# Reshaping a minibinder's interface with a Pseudomonas SMI1/KNR4 family protein

The target was an SMI1/KNR4 family protein from Pseudomonas: MTPEQFLAKVAFVKQRQPAWFMAQDPDCATLQAVHEAEQSLGVKLPAPYVLFATRLNAGYFAFINLFSVAPDSDWNIVARNAEFDLPDDIVAFSDDGTGGYHAFRIDNGCCLEQVVYHDTDTGETLDTGQGFFDFVIEHAFQPEYFGLQLP

The starting design was a 67-residue minibinder: SLVEEYKELAEELAEELAEEEFEDLDDIEEYVMEYIRENMPEVSENERAFHVILILIVDRILYLLGR

Backbone model:
């Protein structure tokens, strides 16, 4: 999915389902906040996540929680990764409230855009087979469950 | 999924809560948040469940009010 396709799908849902976006962080993050988060994490964040973080409002994003790079967010990605007992080769960007975390795997100081799922109960990390944009559309909006025909 | 778990309950609650007079979405959200915290403490202690049921109730209220 291209950045343009992703943003168009988000805009389509926002217009039709305004209640799904009422609990977001009030502002999108700055590129400076991205840089500072990367310095604190010691890794480069994936381009699709950076586009999300700087163009859209993080926090509660429809039916999922997406971490923010903004230092004043209750869902700050640096703070949340410091709280979790996660493998040192992933950076979590979402949690499902059940001890499961969606994350980027780290390769040579760079986060890959492929989404993995880490289950703290089993200690397993599984490849979801999705990139970040496809993950967000499927899990935040659940278009099959709600019968949405996204552009 | 949490959506599947809470959708029926949210629809029932929305039918009761839509009887109130609301000015806008923020007004609905505040009212529903307060209702969940007072009447459903176990849900409100689970941040993900709280968020999911809040959206489902507010969305259904908007539907019932023709918005």
């Amino acid at each position: 999915m291209t950045p343009e396709q992703f943003l168009a799908k988000v805009a389509f849902v926002k217009q039709r389902q305004p209640a799904w976006f009422m609990a977001q962080d009030p502002d999108c993050a700055t590129l400076q906040a991205v840089h500072e988060a990367e310095q604190s994490l010691g890794v480069k964040l994936p381009a699709p996540y950076v586009l999300f973080a700087t163009r859209l409002n993080a926090g509660y994003f429809a039916f999922i929680n997406l971490f923010s790079v903004a230092p004043d967010s209750d869902w700050n990605i640096v703070a949340r990764n410091a709280e979790f007992d996660l493998p040192d080769d992933i950076v979590a960007f979402s949690d499902d409230g059940t001890g499961g975390y969606h994350a980027f795997r780290i390769d040579n100081g760079c986060c890959l855009e492929q989404v993995v799922y880490h289950d703290t109960d089993t200690g397993e990390t599984l490849d979801t087979g999705q990139g970040f944009f496809d993950f967000v559309i499927e899990h935040a909006f659940q278009p099959e469950y709600f019968g949405l025909q996204l552009p | 999924s949490l959506v599947e778990e809470y959708k029926e309950l949210a629809e029932e609650l929305a039918e009761e809560l839509a009887e109130e007079e609301f000015e806008d979405l923020d007004d609905i959200e505040e009212y529903v948040m307060e209702y969940i915290r007072e009447n459903m403490p176990e849900v409100s202690e689970n941040e993900r469940a709280f968020h999911v049921i809040l959206i489902l109730i507010v969305d259904r209220i908007l539907y019932l009010l023709g918005r």

The binder's fourth helix lay across a hydrophobic surface formed by target Trp20, Met22, Tyr60 and Phe63, reaching an acidic patch at target Asp95 and Asp96. Its first helix met target Tyr145 and Phe146, and its second flanked target Met22.

All structures and outcomes here were computed, and none was measured experimentally. Each trial started from the baseline, the best design up to that point.

## Target Met22 and the acidic patch

Trial 1 changed binder Glu29, which rested against target Met22 from the second helix, to Lys. With this change, predicted affinity rose. Lysine kept the packing and added a hydrogen bond to the backbone of Met22, which may have helped in this setting. Lys29 was carried forward.

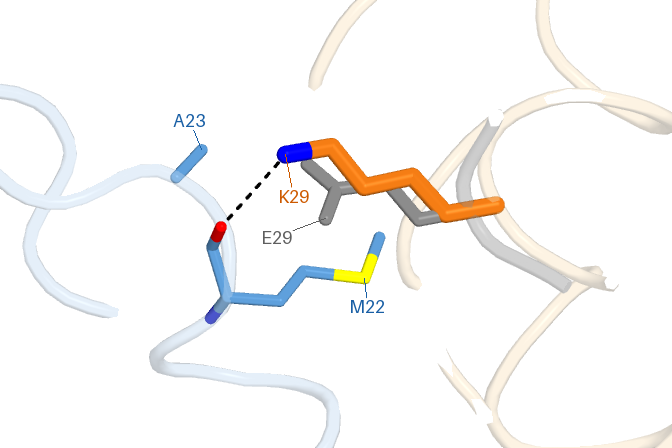
Glu29 to Lys, with the old side chain in gray, the new one in orange, and target Met22 and Ala23 in blue. Dashes in these pictures mark polar contacts in a single prediction; a bond that most other predictions lack is treated as absent in the text.

Trial 2 changed Arg48 to His and Leu54 to Ser in the fourth helix. Arg48 had touched target Tyr60, Asn65 and Asp96 and hydrogen-bonded to the Asp95 backbone; Leu54 had touched target Met22. The prediction for this pair was favorable. His48 kept the backbone bond and nestled against target Tyr60 and Asp95 through Gly97, while Ser54 only grazed Met22. Binder Ile55 now reached target Met22, and binder Asp59 reached target Trp20. A compact ring may have suited the acidic patch, though neither change was tested alone. Both entered the baseline.

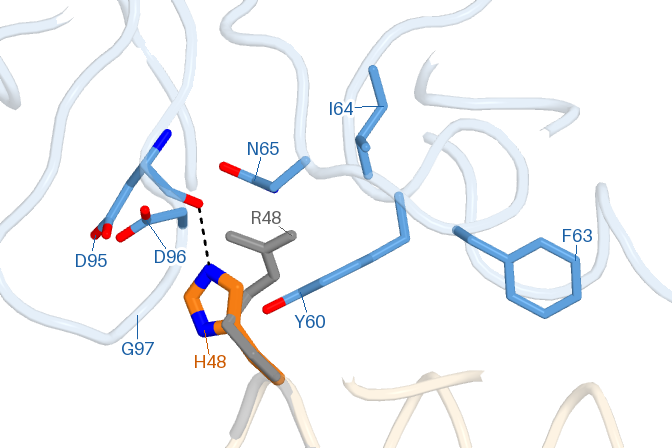
Arg48 to His among target Tyr60, Asn65, Asp95, Asp96 and Gly97.

## Target Tyr145 and the Pro18 to Met22 stretch

Trial 3 changed Val3 to Asn and Glu4 to Trp in the first helix. Val3 had contacted target Phe63, Gln142, Tyr145 and Phe146, and Glu4 had contacted Tyr145. The variant roughly matched the baseline in predicted binding and was set aside. Neither new residue held a lasting contact, but binder Glu47 gained a hydrogen bond to target Trp75 and a salt bridge to target Arg80, possibly compensating.

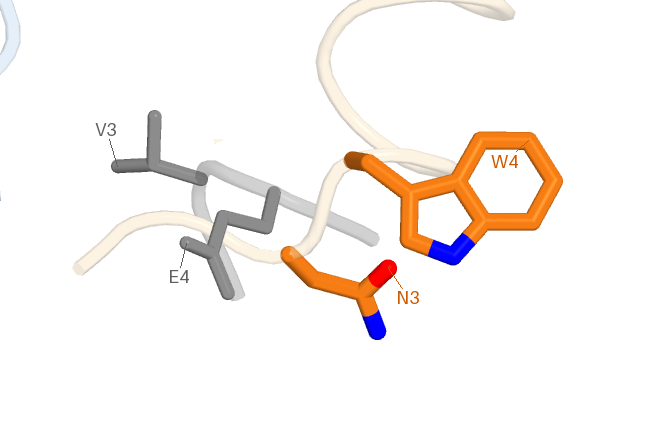
Val3 to Asn and Glu4 to Trp, with the old binder laid onto the new pose.

Trial 4 changed Glu4, beside target Tyr145, to Gln, and second-helix Leu25, beside target Pro18, to Phe. With both changes, expected affinity held steady, so the baseline stayed. Gln4 still touched Tyr145, suggesting that this contact needed no charge, and Phe25 traded Pro18 for target Ala19 and Met22.

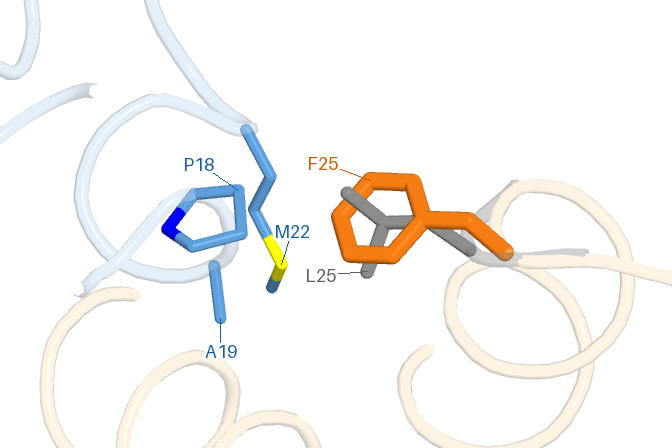
Leu25 to Phe near target Pro18, Ala19 and Met22.

Trial 5 changed Lys29, bonded to the backbone of target Met22, back to Glu, and fourth-helix Val58, against target Ala19 and Met22, to Ala. The computed effect on binding was negligible, and neither was kept. Both new residues touched only Met22, while binder Leu25 picked up Ala19. The lysine's hydrogen bond was evidently dispensable in this combination.

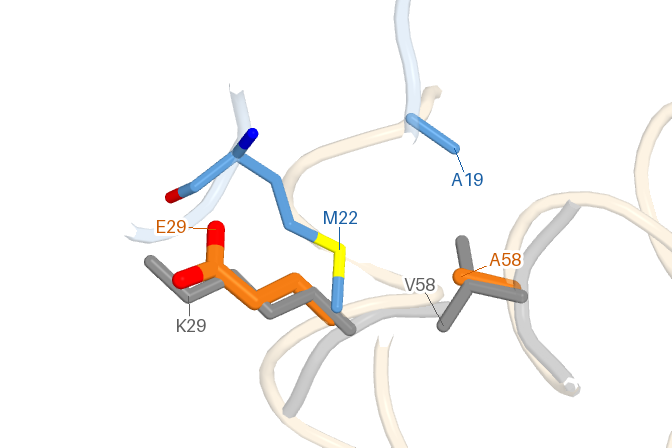
Val58 to Ala and Lys29 to Glu beside target Ala19 and Met22.

Trial 6 changed Glu4, against target Tyr145, to Pro, and Val58, against target Ala19 and Met22, to Ala. The baseline remained by far the better predicted binder. The variant could not be placed reliably on the target. Since Ala58 had just been tolerated, suspicion fell on proline, which lacks a backbone amide hydrogen and may have distorted the first helix.

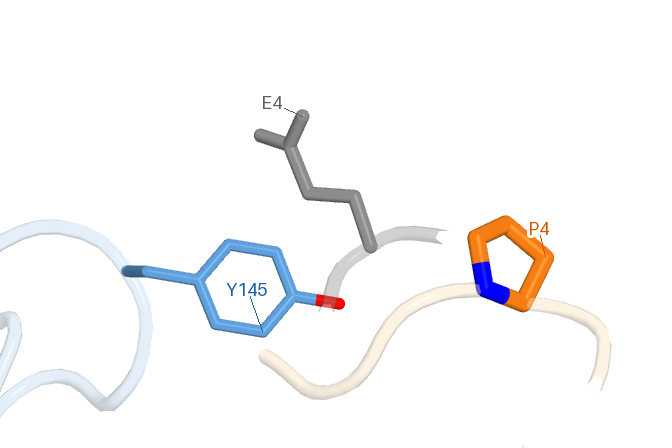
Glu4 to Pro near target Tyr145, with the variant laid onto the earlier design's pose.

## Target Tyr60, Phe63 and the acidic patch

Trial 7 changed His48 to Lys and His51 to Asn. Both histidines had leaned on target Tyr60, with His48 also spanning target Asp95 through Gly97. When the binder carried these changes, its predicted affinity fell sharply, and they were dropped. Asn51 still met Tyr60, but Lys48 touched only Asp96 and lost the backbone bond. Positive charge apparently could not replace the fit of one or both rings.

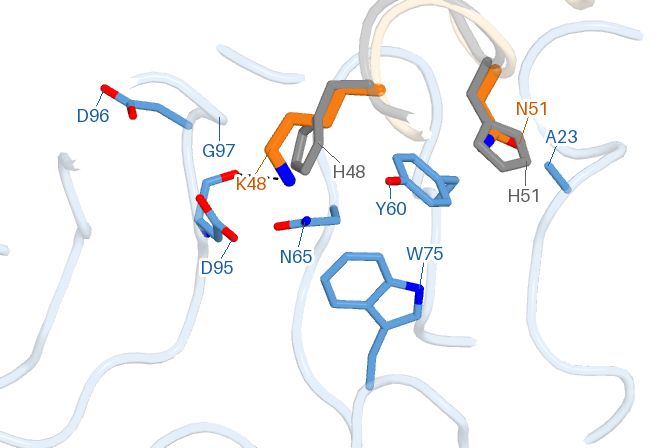
His48 to Lys and His51 to Asn near target Tyr60, Asp95 and Asp96.

Trial 8 changed Glu47, against target Trp75, to Leu, and His51, against target Tyr60, to Arg. The modelled effect on binding was unfavorable, so the baseline stood. Each new residue kept the same partner, leaving the decline unexplained by contacts.

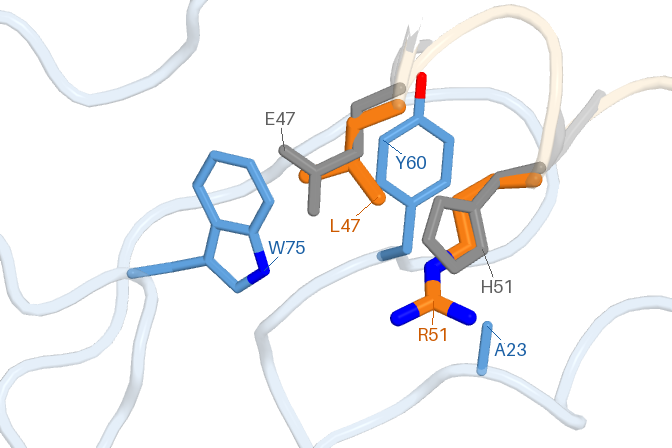
His51 to Arg and Glu47 to Leu near target Ala23, Tyr60 and Trp75.

Trial 9 changed Glu4, on target Tyr145, to Met, and His48, between target Tyr60 and the acidic patch, to Phe. The variant was predicted to bind about as well as the baseline, which was retained. Met4 kept its partner. Phe48 preserved most of the packing without the backbone bond, and binder Glu47 bonded to target Trp75 and Arg80, although it also neared the like-charged target Asp95. Ring shape may therefore have mattered more than histidine's hydrogen bond.

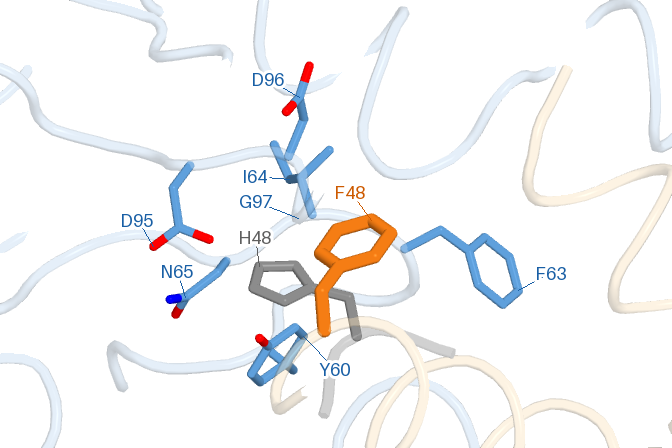
His48 to Phe among target Tyr60, Asp95, Asp96 and Gly97.

Trial 10 changed Leu25, touching target Pro18, to Gly, and Leu56, touching target Phe63, to Val. With these smaller residues, computed affinity dropped steeply, and both were discarded. Gly25 made no stable contact, while Val56 still reached Phe63. Binder Val58 and Asp59 lost target Ala19 and Trp20, respectively. Reduced hydrophobic bulk or less stable helices could have been responsible, since both replacements favor helices less than leucine does.

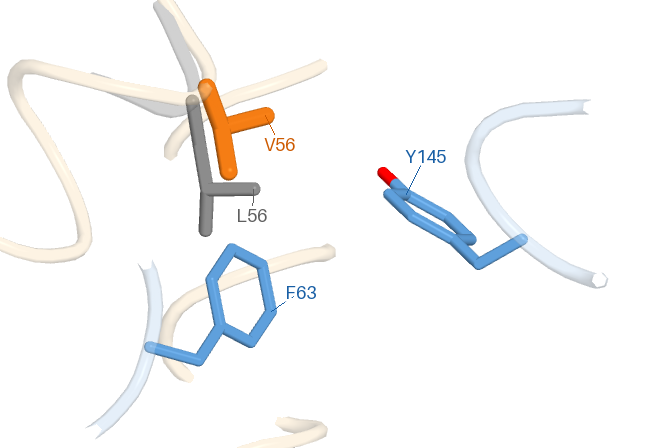
Leu56 to Val near target Phe63 and Tyr145, with the old binder laid onto the new pose.

Trial 11 changed Lys29 to Val and His48 to Tyr, replacing residues bonded to the backbones of target Met22 and Asp95, respectively. The prediction was strongly unfavorable, leaving the baseline in place. Val29 kept only its packing. Tyr48 bonded to the Asp95 side chain but left target Tyr60 for Asn65 and Trp75, and binder Val52 and Asp59 lost target Phe63 and Trp20. Given that Phe48 had been tolerated, the extra hydroxyl may have shifted the helix, though Val29 could also have contributed.

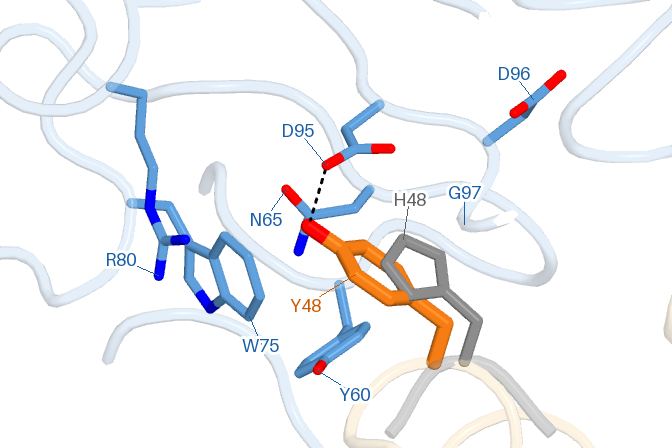
His48 to Tyr among target Tyr60, Asn65, Trp75 and Asp95.

## Target Ala19, Met22 and Trp75

Trial 12 changed Lys29, bonded to target Met22, to Ala, and Val58, against target Ala19 and Met22, to Thr. This variant outperformed the baseline in predicted binding and replaced it. Both positions kept their packing, though the lysine's bond disappeared. Binder Leu25 gained target Ala19, binder Met33 gained target Met22, and binder Glu47 exchanged packing on target Trp75 for a hydrogen bond. The benefit may have come from this wider settling of the interface.

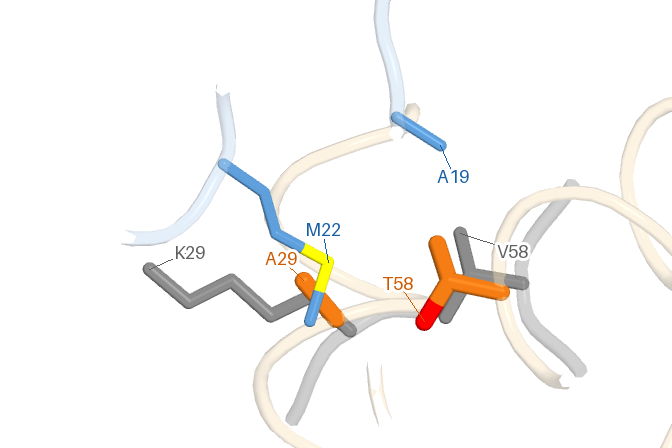
Val58 to Thr and Lys29 to Ala beside target Ala19 and Met22.

Trial 13 changed Glu21, a loop residue without a regular target partner, to Asp, and Glu47 to Pro. Glu47 had touched target Tyr60, hydrogen-bonded to Trp75 and formed a salt bridge with Arg80. With this pair, expected affinity fell, and neither was adopted. Asp21 stayed out of contact, Pro47 made only a backbone bond to Tyr60, and binder His48 lost a hydrogen bond to target Asp95. The thinner polar network was a plausible cause.

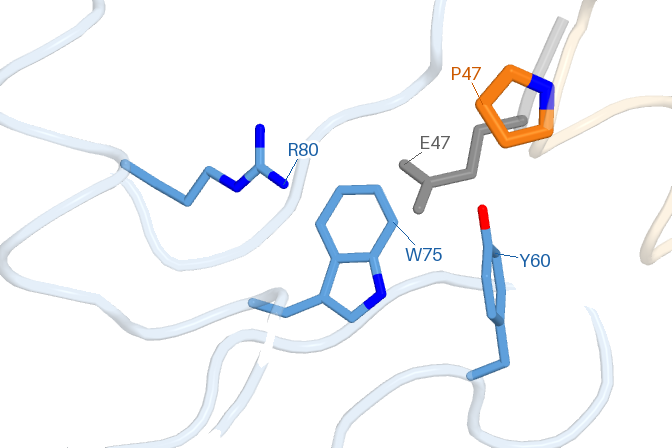
Glu47 to Pro near target Tyr60, Trp75 and Arg80.

Trial 14 changed Ala29, on target Met22, back to Lys, and third-helix Ser44, which had no consistent target contact, to Ala. The prediction showed essentially no effect, so the baseline stayed. Lys29 regained its backbone bond, but binder Met33 lost Met22 and binder His51 lost target Ala23, perhaps an even trade.

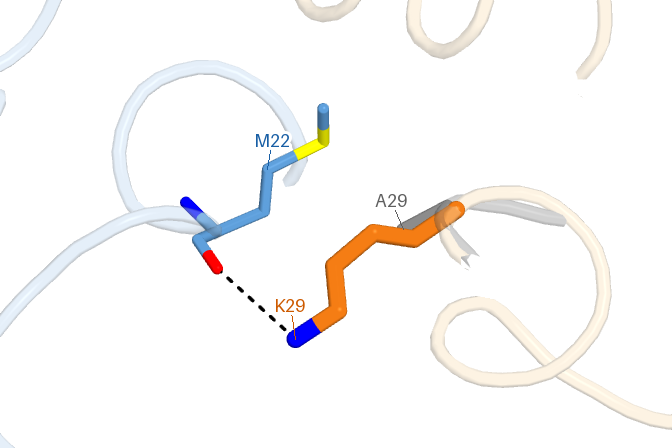
Ala29 to Lys beside target Met22.

Trial 15 changed Thr58, against target Ala19 and Met22, to Ile, and Asp59, against target Ala19 and Trp20, to Asn. The baseline was predicted to bind far better and was kept. Ile58 only brushed its partners, and Asn59 hardly reached target Gln17 and Trp20. Added bulk at 58 or lost charge at 59 may have loosened this end of the helix.

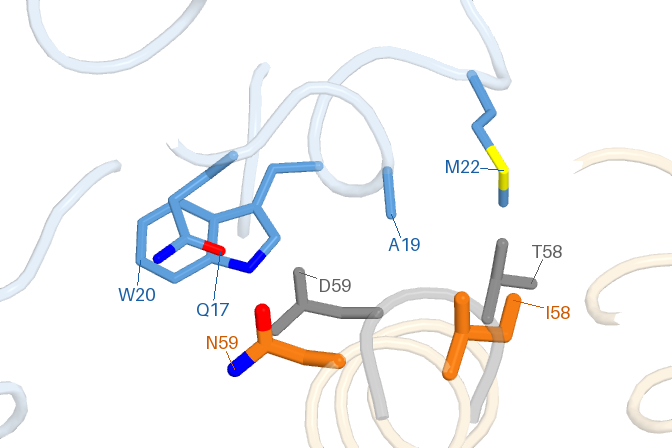
Asp59 to Asn and Thr58 to Ile near target Gln17, Ala19, Trp20 and Met22.

Trial 16 changed only Thr58, against target Ala19 and Met22, to Ala. With alanine there, predicted affinity held about level, and Thr58 stayed. Ala58 touched Met22 alone, suggesting that neither threonine's hydroxyl nor its Ala19 contact was essential.

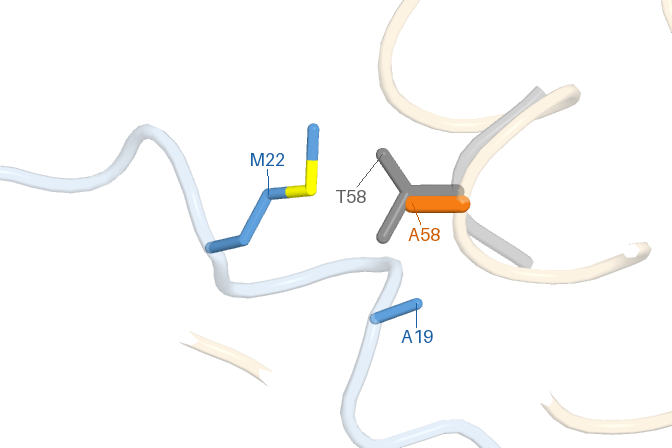
Thr58 to Ala beside target Ala19 and Met22.

## The whole interface

The best design came from trial 12 and carried Glu29 to Ala, Arg48 to His, Leu54 to Ser and Val58 to Thr. Its interface was modelled with confidence, and its predicted binding far exceeded that of the start.

Its sequence was: SLVEEYKELAEELAEELAEEEFEDLDDIAEYVMEYIRENMPEVSENEHAFHVISILITDRILYLLGR

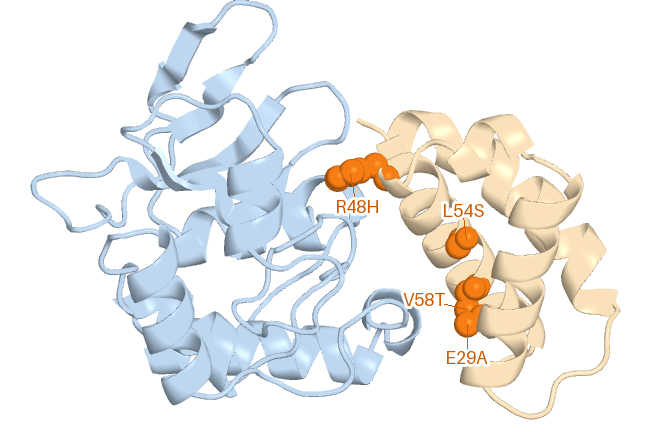
The final complex, with the target in pale blue, the binder in pale orange and side chains that differ from the start as orange spheres.

The predictions favored an interface carried by the binder's fourth helix. At one end, they preferred Glu47 facing target Trp75 and Arg80, a ring such as His or Phe at 48 beside the acidic patch, and His51 on target Tyr60. Hydrophobic Val52, Ile55 and Leu56 covered target Phe63, although the first two were never varied. Farther along, they favored a small residue at 58 (Thr, Ala or Val) and Asp59 beside target Trp20.

On the binder's flanks, Leu or Phe suited position 25, Ala or Lys suited 29, and positions 3 and 4 were fairly permissive. The predictions argued against proline at 4 or 47, Gly25 with Val56, Lys48 with Asn51, Leu47 with Arg51, Val29 with Tyr48, and Ile58 with Asn59. Every one of these setbacks involved paired changes, so the blame on any single residue remained an inference.